# Side-chain replacements in a minibinder against ElaA

The target is the ElaA protein from Bacteroidota.

Target sequence: MENPILTWEIKPFNALSLDELYKILQLRQEVFVLEQACVYNDLDDKDRKSAHLMAWHGDALAAYTRLIPYGISYSDAVSIGRVVVANEFRGEGVGKELMVRSIAGTQDLFGRHPIKIGAQQHLKAFYNRLGFEQTSEPYLDAGIAHIEMTRL

Starting binder sequence: SLTKEERRALRLELRARVVEAQEERDDAKEELENLGDKNSARGQFLKRIIAKNNKKIEKLEKMIEALEAMD

Backbone model:
């Protein structure tokens, strides 16, 4: 069975409705805190400075990334963070399309810059296929191994 | 005619297709580079994939430029 048709949107923080913001934070909490069983501050004050890429199936938020301007997370790059696909929408191609649209979104909003991410180490091959290369040694973040990866 | 919001949505869609085509092309380039016989049937197929995606990227980028010129 193919995944449902998704509607893709990018909005700056101040254009989010309260319902959109709530659903973004709910999805991030469900995946990063509850599912991954990690306790950490998901709200890190970057949301107000960022654009929010959303994939909708009706009223359900199926996938999300945070598009972070140049110089906020990295002094020499833009960034993509909070990469998440809701459990019921995980499958063939949703994560790839999410990242393709995120890369395009950063280029449209912030210009052509290097993109840096803090990727979970086990997802290295996935990001490699999107043009990211590892640019740091592994490090722990909330008890999970991560690597910095850069796309030029 | 398209509104400013409609042009932005179309531009973002086109940019996504550029990113996708670039990655398909680059994957094919990597496989071709590692192939022992670049003139094999597989090598010829990979060269066609690279050429197809290069043409797609060129066309899409011209469309993006046209949309940007309207803004």
């Amino acid at each position: 069975m193919e995944n449902p048709i998704l509607t893709w949107e990018i909005k700056p923080f101040n254009a989010l409705s309260l319902d959109e913001l709530y659903k973004i934070l709910q999805l991030r909490q469900e995946v990063f805190v509850l599912e991954q069983a990690c306790v950490y501050n998901d709200l890190d004050d970057k949301d107000r400075k960022s654009a929010h890429l959303m994939a909708w199936h009706g009223d359900a938020l199926a996938a999300y990334t945070r598009l972070i301007p140049y110089g906020i997370s990295y002094s020499d790059a833009v960034s993509i963070g909070r990469v998440v696909v809701a459990n019921e929408f995980r499958g063939e191609g949703v994560g790839k399309e999410l990242m393709v649209r995120s890369i395009a979104g950063t280029q449209d909003l912030f210009g052509r810059h290097p993109i840096k991410i803090g990727a979970q180490q086990h997802l290295k091959a996935f990001y490699n296929r999107l043009g990211f290369e590892q640019t740091s040694e592994p490090y722990l973040d909330a008890g999970i191994a991560h690597i910095e990866m850069t796309r030029l | 005619s398209l509104t400013k919001e409609e042009r932005r949505a179309l531009r973002l869609e086109l940019r996504a297709r550029v990113v996708e085509a670039q990655e398909e092309r680059d994957d094919a380039k990597e496989e071709l580079e590692n192939l022992g016989d670049k003139n094999s049937a597989r090598g010829q197929f990979l060269k066609r994939i690279i050429a197809k995606n290069n043409k797609k990227i060129e066309k899409l980028e011209k469309m993006i430029e046209a949309l940007e010129a309207m803004d």

All structures and outcomes described here are computed, and none rests on a binding measurement.

## p.Arg15Tyr

The replacement p.Arg15Tyr, in the binder's first helix, gives a poorer predicted binder than the starting design. Arg15 lies against target Ala104 and forms a salt bridge with Asp108, despite the nearby positive charge of target Arg112. With tyrosine, the complex cannot be modelled reliably. A rigid ring may fit poorly where a flexible chain lay, and arginine is retained.

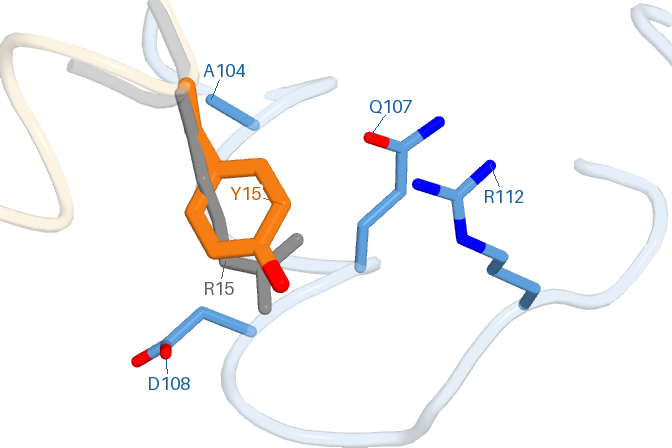
The p.Arg15Tyr site, with the old side chain in gray, the new one in orange, and target Ala104, Gln107, Asp108 and Arg112 in blue. Here and below, any dashes link polar atoms that lie close in one sampled model; the discussion ignores those that don't recur across predictions.

## p.Ala16Ile and p.Asp27Ser

Together, p.Ala16Ile and p.Asp27Ser in the first helix are predicted to improve binding. Ala16 contacts only target Arg101, whereas isoleucine also reaches Ala104, plausibly burying more nonpolar surface. Asp27 grazes target Arg129, while serine has no persistent partner. Among other shifts, binder Gln22 gains a hydrogen bond to target Arg151, and salt bridges to target Glu97 and Arg101 disappear. This variant cannot apportion the benefit, and both replacements are carried forward.

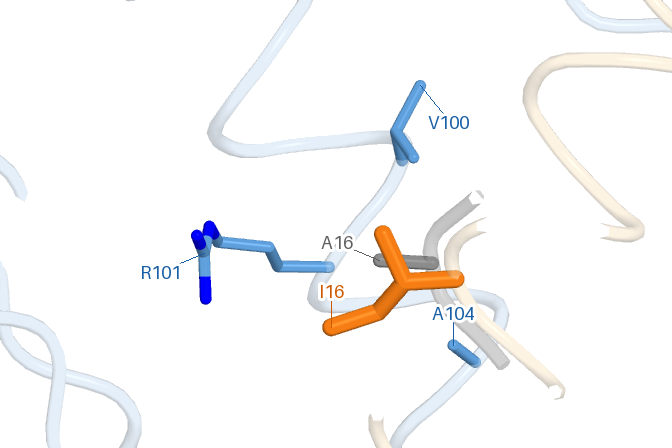
The replacement p.Ala16Ile beside target Val100, Arg101 and Ala104.

## p.Arg8Ile and p.Ile16Leu

Combining p.Arg8Ile with p.Ile16Leu produces a variant that ranks far worse than the best design so far. It has no dependable bound structure. Isoleucine cannot reproduce the salt bridge from binder Arg8 to target Asp108, and leucine, which branches farther from the backbone, may fit target Arg101 and Ala104 less well than Ile16. Either could be responsible, and neither is kept.

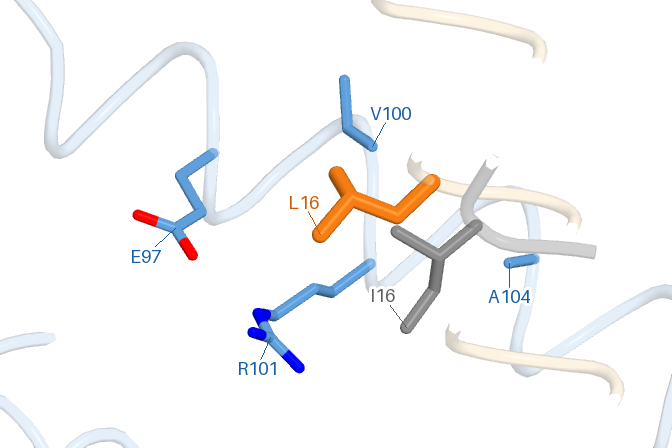
The replacement p.Ile16Leu with target Glu97, Val100, Arg101 and Ala104.

## p.Val19Phe

In the middle of the first helix, p.Val19Phe is computed to be strongly unfavorable. Val19 nestles against a hydrophobic patch formed by target Val100, Ile103 and Ala104, whereas the phenylalanine variant cannot be placed with confidence. The ring is suitably nonpolar but probably too large for the space between the helices, so valine stays.

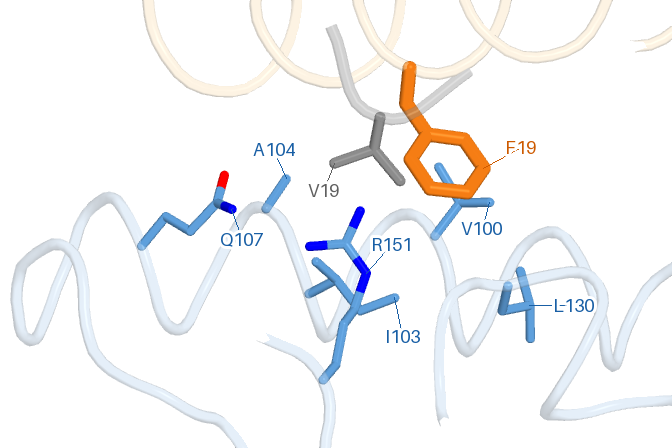
The replacement p.Val19Phe among target Val100, Ile103, Ala104, Gln107, Leu130 and Arg151.

## p.Leu12Ile

The conservative replacement p.Leu12Ile is predicted to be neutral. Leucine rests on target Ala104, while isoleucine meets Asp108 instead. Binder Ile16 and Val19 also lose contact with target Ala104, and Ile16 picks up target Val100. Packing seems to be redistributed without net gain, and Leu12 remains.

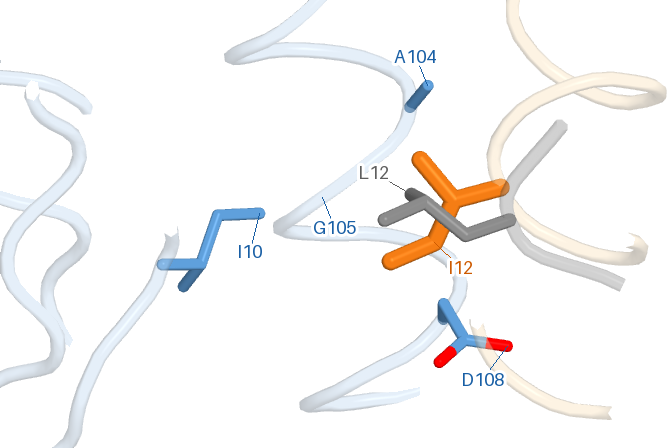
The replacement p.Leu12Ile near target Ile10, Ala104, Gly105 and Asp108.

## p.Arg11Ala and p.Ile16Leu

A variant carrying p.Arg11Ala and p.Ile16Leu is a much poorer predicted binder. Alanine removes the salt bridge from binder Arg11 to target Asp108, leucine reshapes the side chain facing target Arg101 and Ala104, and no convincing complex emerges. Suspicion falls on Leu16, common to two severe losses, but each also removes an arginine partner of target Asp108. Both replacements are dropped.

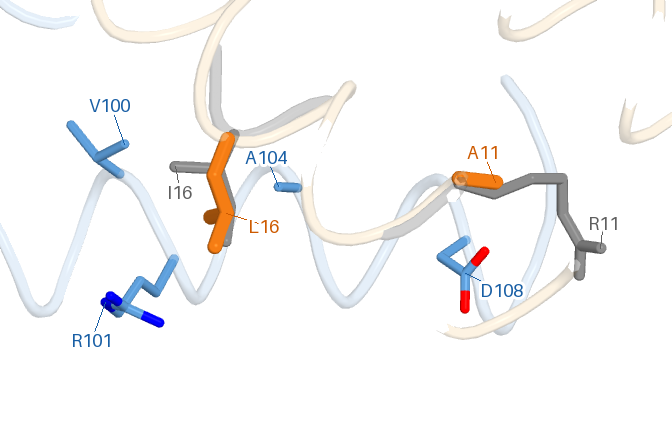
The p.Ile16Leu and p.Arg11Ala variant laid onto the earlier design's pose, with target Val100, Arg101, Ala104 and Asp108.

## p.Val19Leu and p.Glu23Tyr

With p.Val19Leu and p.Glu23Tyr, the design ranks about the same. Leucine preserves the contacts of valine with target Val100, Ile103 and Ala104. Tyrosine gives up the salt bridge of Glu23 to target Lys96 but spreads across Lys96, Arg129 and Leu130. Meanwhile, binder Arg11 and Arg15 lose interactions with target Asp108. Gains and losses may cancel, and the pair is not adopted.

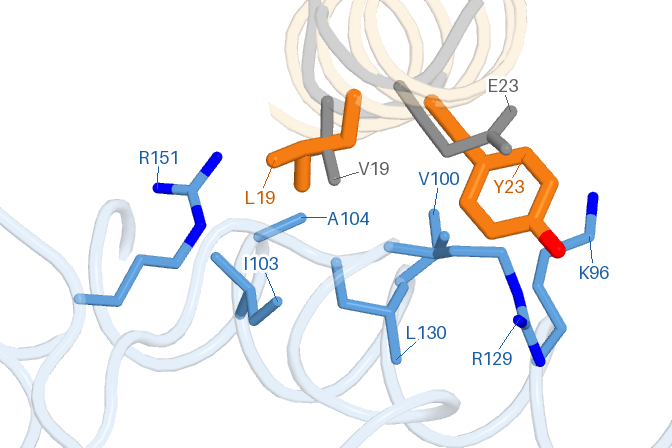
The replacements p.Val19Leu and p.Glu23Tyr with target Lys96, Val100, Ile103, Ala104, Arg129, Leu130 and Arg151.

## p.Glu20Val and p.Asn53Leu

The pair p.Glu20Val and p.Asn53Leu is predicted to impair binding severely. Glu20 only brushes target Val100, and Asn53, in the binder's second helix, has no lasting contact with the target, yet the variant lacks a well-defined binding mode. The contacts do not explain so large a loss. Both original residues are kept.

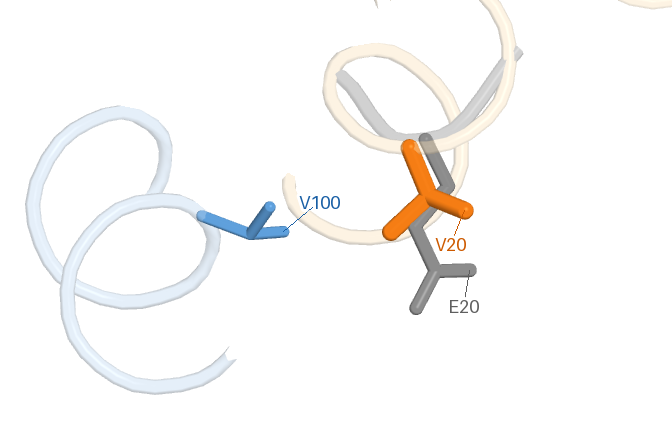
The replacement p.Glu20Val near target Val100, with the variant superimposed on the earlier design's pose.

## p.Leu12His

The replacement p.Leu12His is predicted to be deleterious. Where leucine sits against target Ala104, histidine only skims Ile10, Gly105 and Asp108, and binder Arg11 loses its salt bridge to target Asp108. Since isoleucine is tolerated, this position appears to prefer an aliphatic side chain to a polar ring. Leucine is retained.

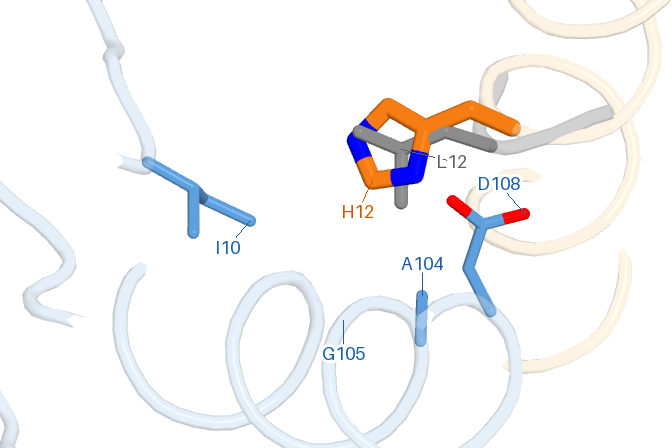
The replacement p.Leu12His beside target Ile10, Ala104, Gly105 and Asp108.

## p.Phe45Glu

In the second helix, p.Phe45Glu yields a better predicted binder. Neither side chain engages the target consistently, so direct contacts offer no explanation. Glutamate might suit an exposed site better, or complement the target's basic residues at a distance, but both ideas are conjecture. Glu45 joins the best design so far.

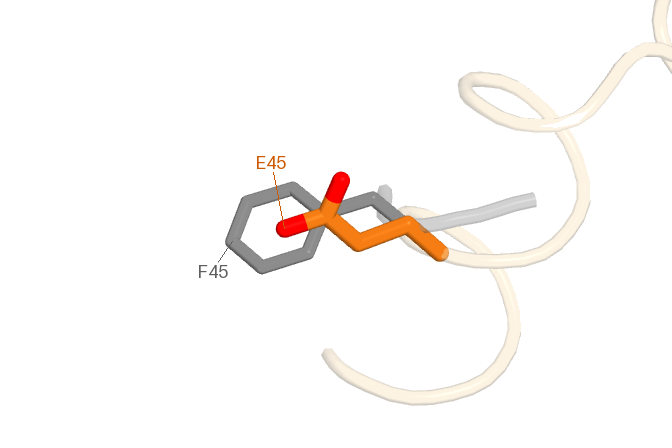
The p.Phe45Glu site, with no target residue close enough to be drawn.

## p.Ile16Trp

The p.Ile16Trp variant ranks far worse than the best design so far. Isoleucine fits against target Arg101 and Ala104, whereas tryptophan leaves the binder without a reliable placement. The bulky indole probably cannot be accommodated so close to the target helix, and it is rejected.

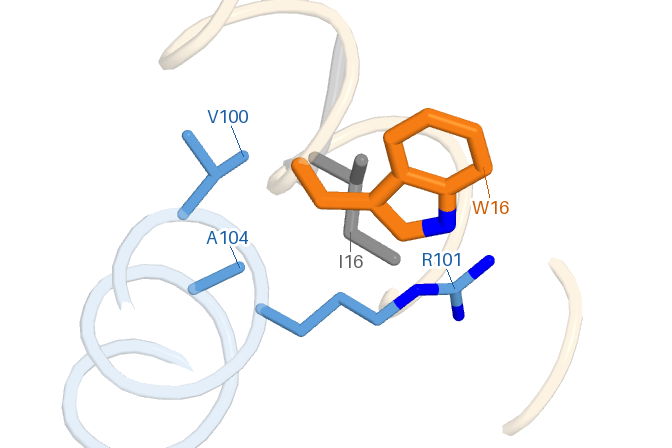
The replacement p.Ile16Trp facing target Val100, Arg101 and Ala104.

## p.Ile16Gln

At the same position, p.Ile16Gln is computed to be highly unfavorable. The packing of isoleucine on target Arg101 and Ala104 gives way to an uncertain complex. Glutamine is much smaller than tryptophan, so bulk is unlikely to be the only constraint here; a polar amide may be costly to bury. Ile16 stays.

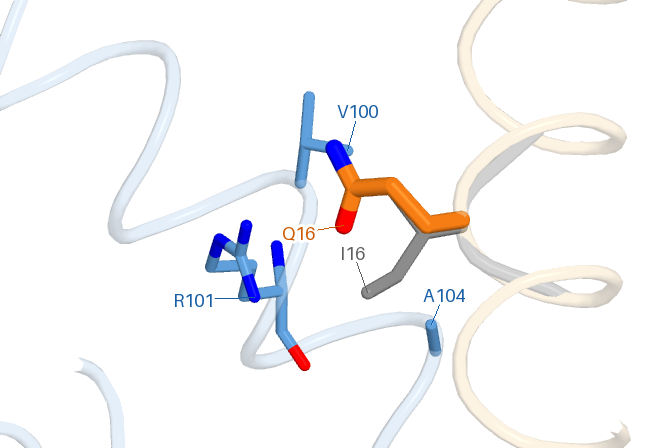
The p.Ile16Gln variant overlaid on the earlier design's pose, with target Val100, Arg101 and Ala104.

## p.Asp26Asn

Farther along the first helix, p.Asp26Asn is predicted to improve binding greatly. Aspartate has no stable target contact, whereas asparagine lies against target Arg129 and hydrogen-bonds to its backbone. The two are similar in size, but only the amide can donate a hydrogen bond to a carbonyl, which may explain the gain. Binder Glu23 and Glu30 also settle against target Arg129, and binder Glu20 against target Val100. Asn26 is carried forward.

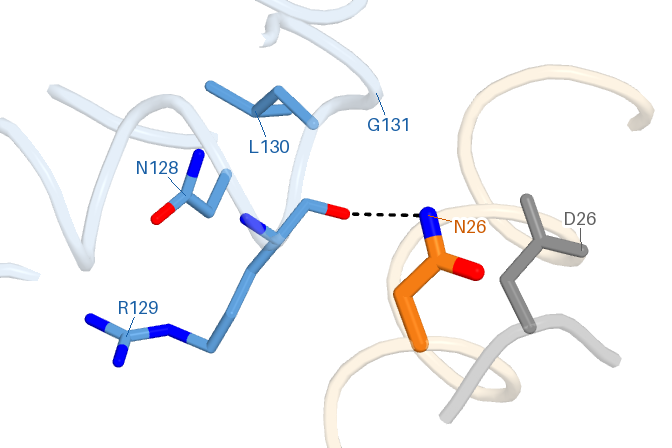
The replacement p.Asp26Asn alongside target Asn128, Arg129, Leu130 and Gly131.

## p.Arg15Leu and p.Glu61Ile

Introducing p.Arg15Leu with p.Glu61Ile leaves predicted binding essentially unchanged. Leucine covers target Ala104, Gln107 and Asp108 as arginine does, suggesting that fit matters more than charge at position 15. In the second helix, isoleucine forfeits the salt bridge from Glu61 to target Arg112. New bridges from binder Glu68 to that arginine and from binder Arg11 to target Asp108 may compensate. Neither replacement is kept.

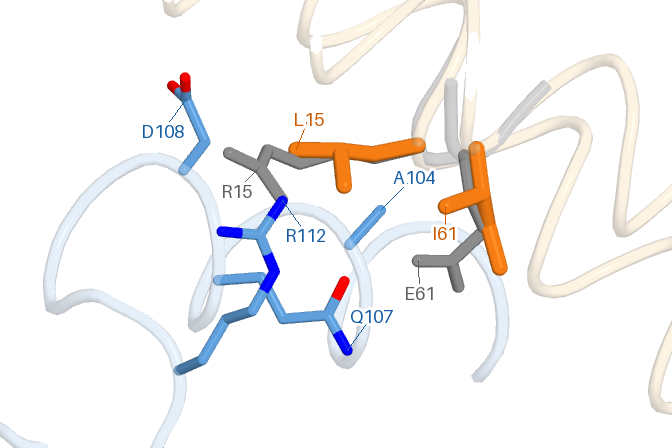
The replacements p.Arg15Leu and p.Glu61Ile with target Ala104, Gln107, Asp108 and Arg112.

## p.Glu23Trp

The replacement p.Glu23Trp is computed to be neutral. Tryptophan touches target Lys96, Arg129 and Leu130, as glutamate now does, but lacks the salt bridge to Lys96. As with tyrosine earlier, there seems to be room for a ring, whose surface may offset the lost charge pair. Glu23 remains.

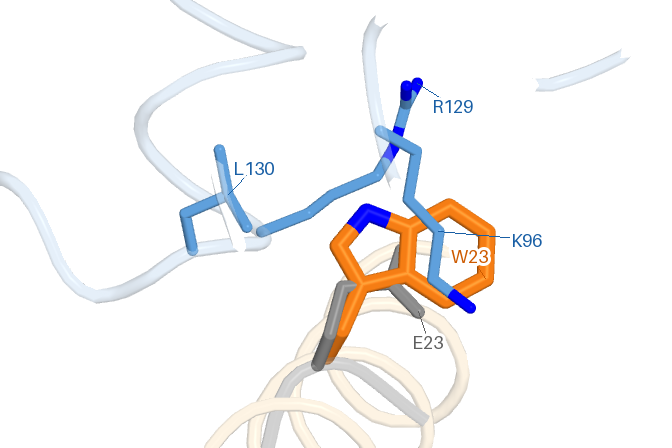
The replacement p.Glu23Trp against target Lys96, Arg129 and Leu130.

## p.Glu20Phe and p.Glu61Tyr

The variant with p.Glu20Phe and p.Glu61Tyr ranks roughly level with the best design so far. Phenylalanine keeps the contact of Glu20 with target Val100 and extends to target Glu97, while tyrosine loses the salt bridge to target Arg112 and finds no steady substitute. The effects may be small or may offset each other, and the pair is set aside.

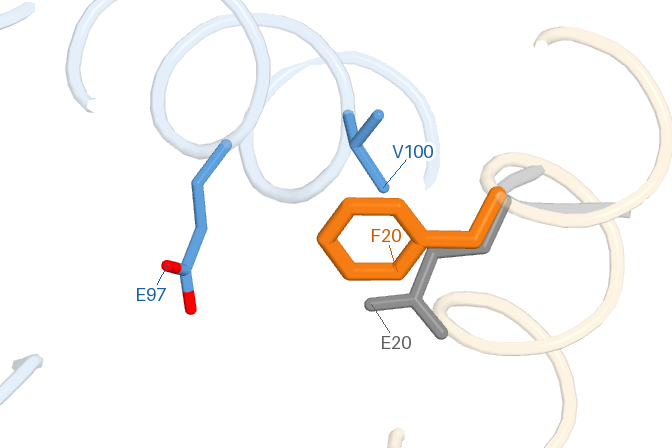
The replacement p.Glu20Phe next to target Glu97 and Val100.

## p.Ser27Asp

Restoring the starting residue through p.Ser27Asp is predicted to be strongly deleterious. Both side chains make only glancing contact with target Arg129, but with aspartate, binder Glu23 and Glu30 no longer pack against that arginine, and binder Leu12 leaves target Asp108. An extra carboxylate may disturb the neighboring glutamates. This single replacement shows that Ser27 matters in the present background, and it is retained.

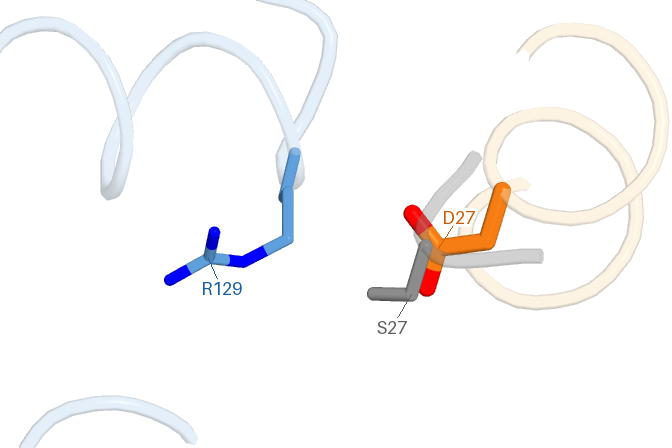
The replacement p.Ser27Asp near target Arg129.

## The design with p.Ala16Ile, p.Asp26Asn, p.Asp27Ser and p.Phe45Glu

The best design overall carries p.Ala16Ile, p.Asp26Asn, p.Asp27Ser and p.Phe45Glu. It ranks far better than the start, and its interface is modelled with confidence.

Final binder sequence: SLTKEERRALRLELRIRVVEAQEERNSAKEELENLGDKNSARGQELKRIIAKNNKKIEKLEKMIEALEAMD

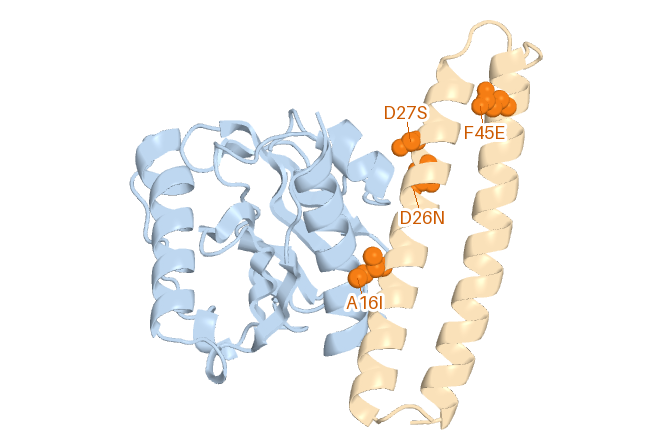
The whole final complex, with the target in pale blue, the binder in pale orange, and side chains that differ from the start as orange spheres.

## What the predictions favor against ElaA

The predictions favor a binder helix that presents medium-sized aliphatic side chains to the target helix spanning Val100 to Asp108. Binder position 12 accepts leucine or isoleucine, position 16 does best with isoleucine, and position 19 takes valine, with leucine tolerated in one paired variant. Histidine at 12, tryptophan or glutamine at 16, and phenylalanine at 19 are disfavored. Leucine at 16 is suspect, although never tested alone.

Beyond this core, the favored arrangement is binder Asn26 hydrogen-bonded to the backbone of target Arg129, with a small, neutral serine at 27. Aspartate is best avoided at both positions, even with a target arginine close by. Away from the interface, glutamate is preferred to phenylalanine at binder position 45.

Around the edge, binder Arg8, Gln22, Glu23, Glu30 and Glu61 pair with target Asp108, Arg151, Lys96, Arg129 and Arg112, respectively. The charges at binder positions 23 and 61 appear dispensable, and position 15 accepts arginine or, in a paired variant, leucine, but disfavors tyrosine. Valine at 20 combined with leucine at 53 is also disfavored. Aromatic rings at 20 and 23 are tolerated without predicted gain, so this target appears to reward close fit and a well-placed hydrogen bond more than added hydrophobic bulk.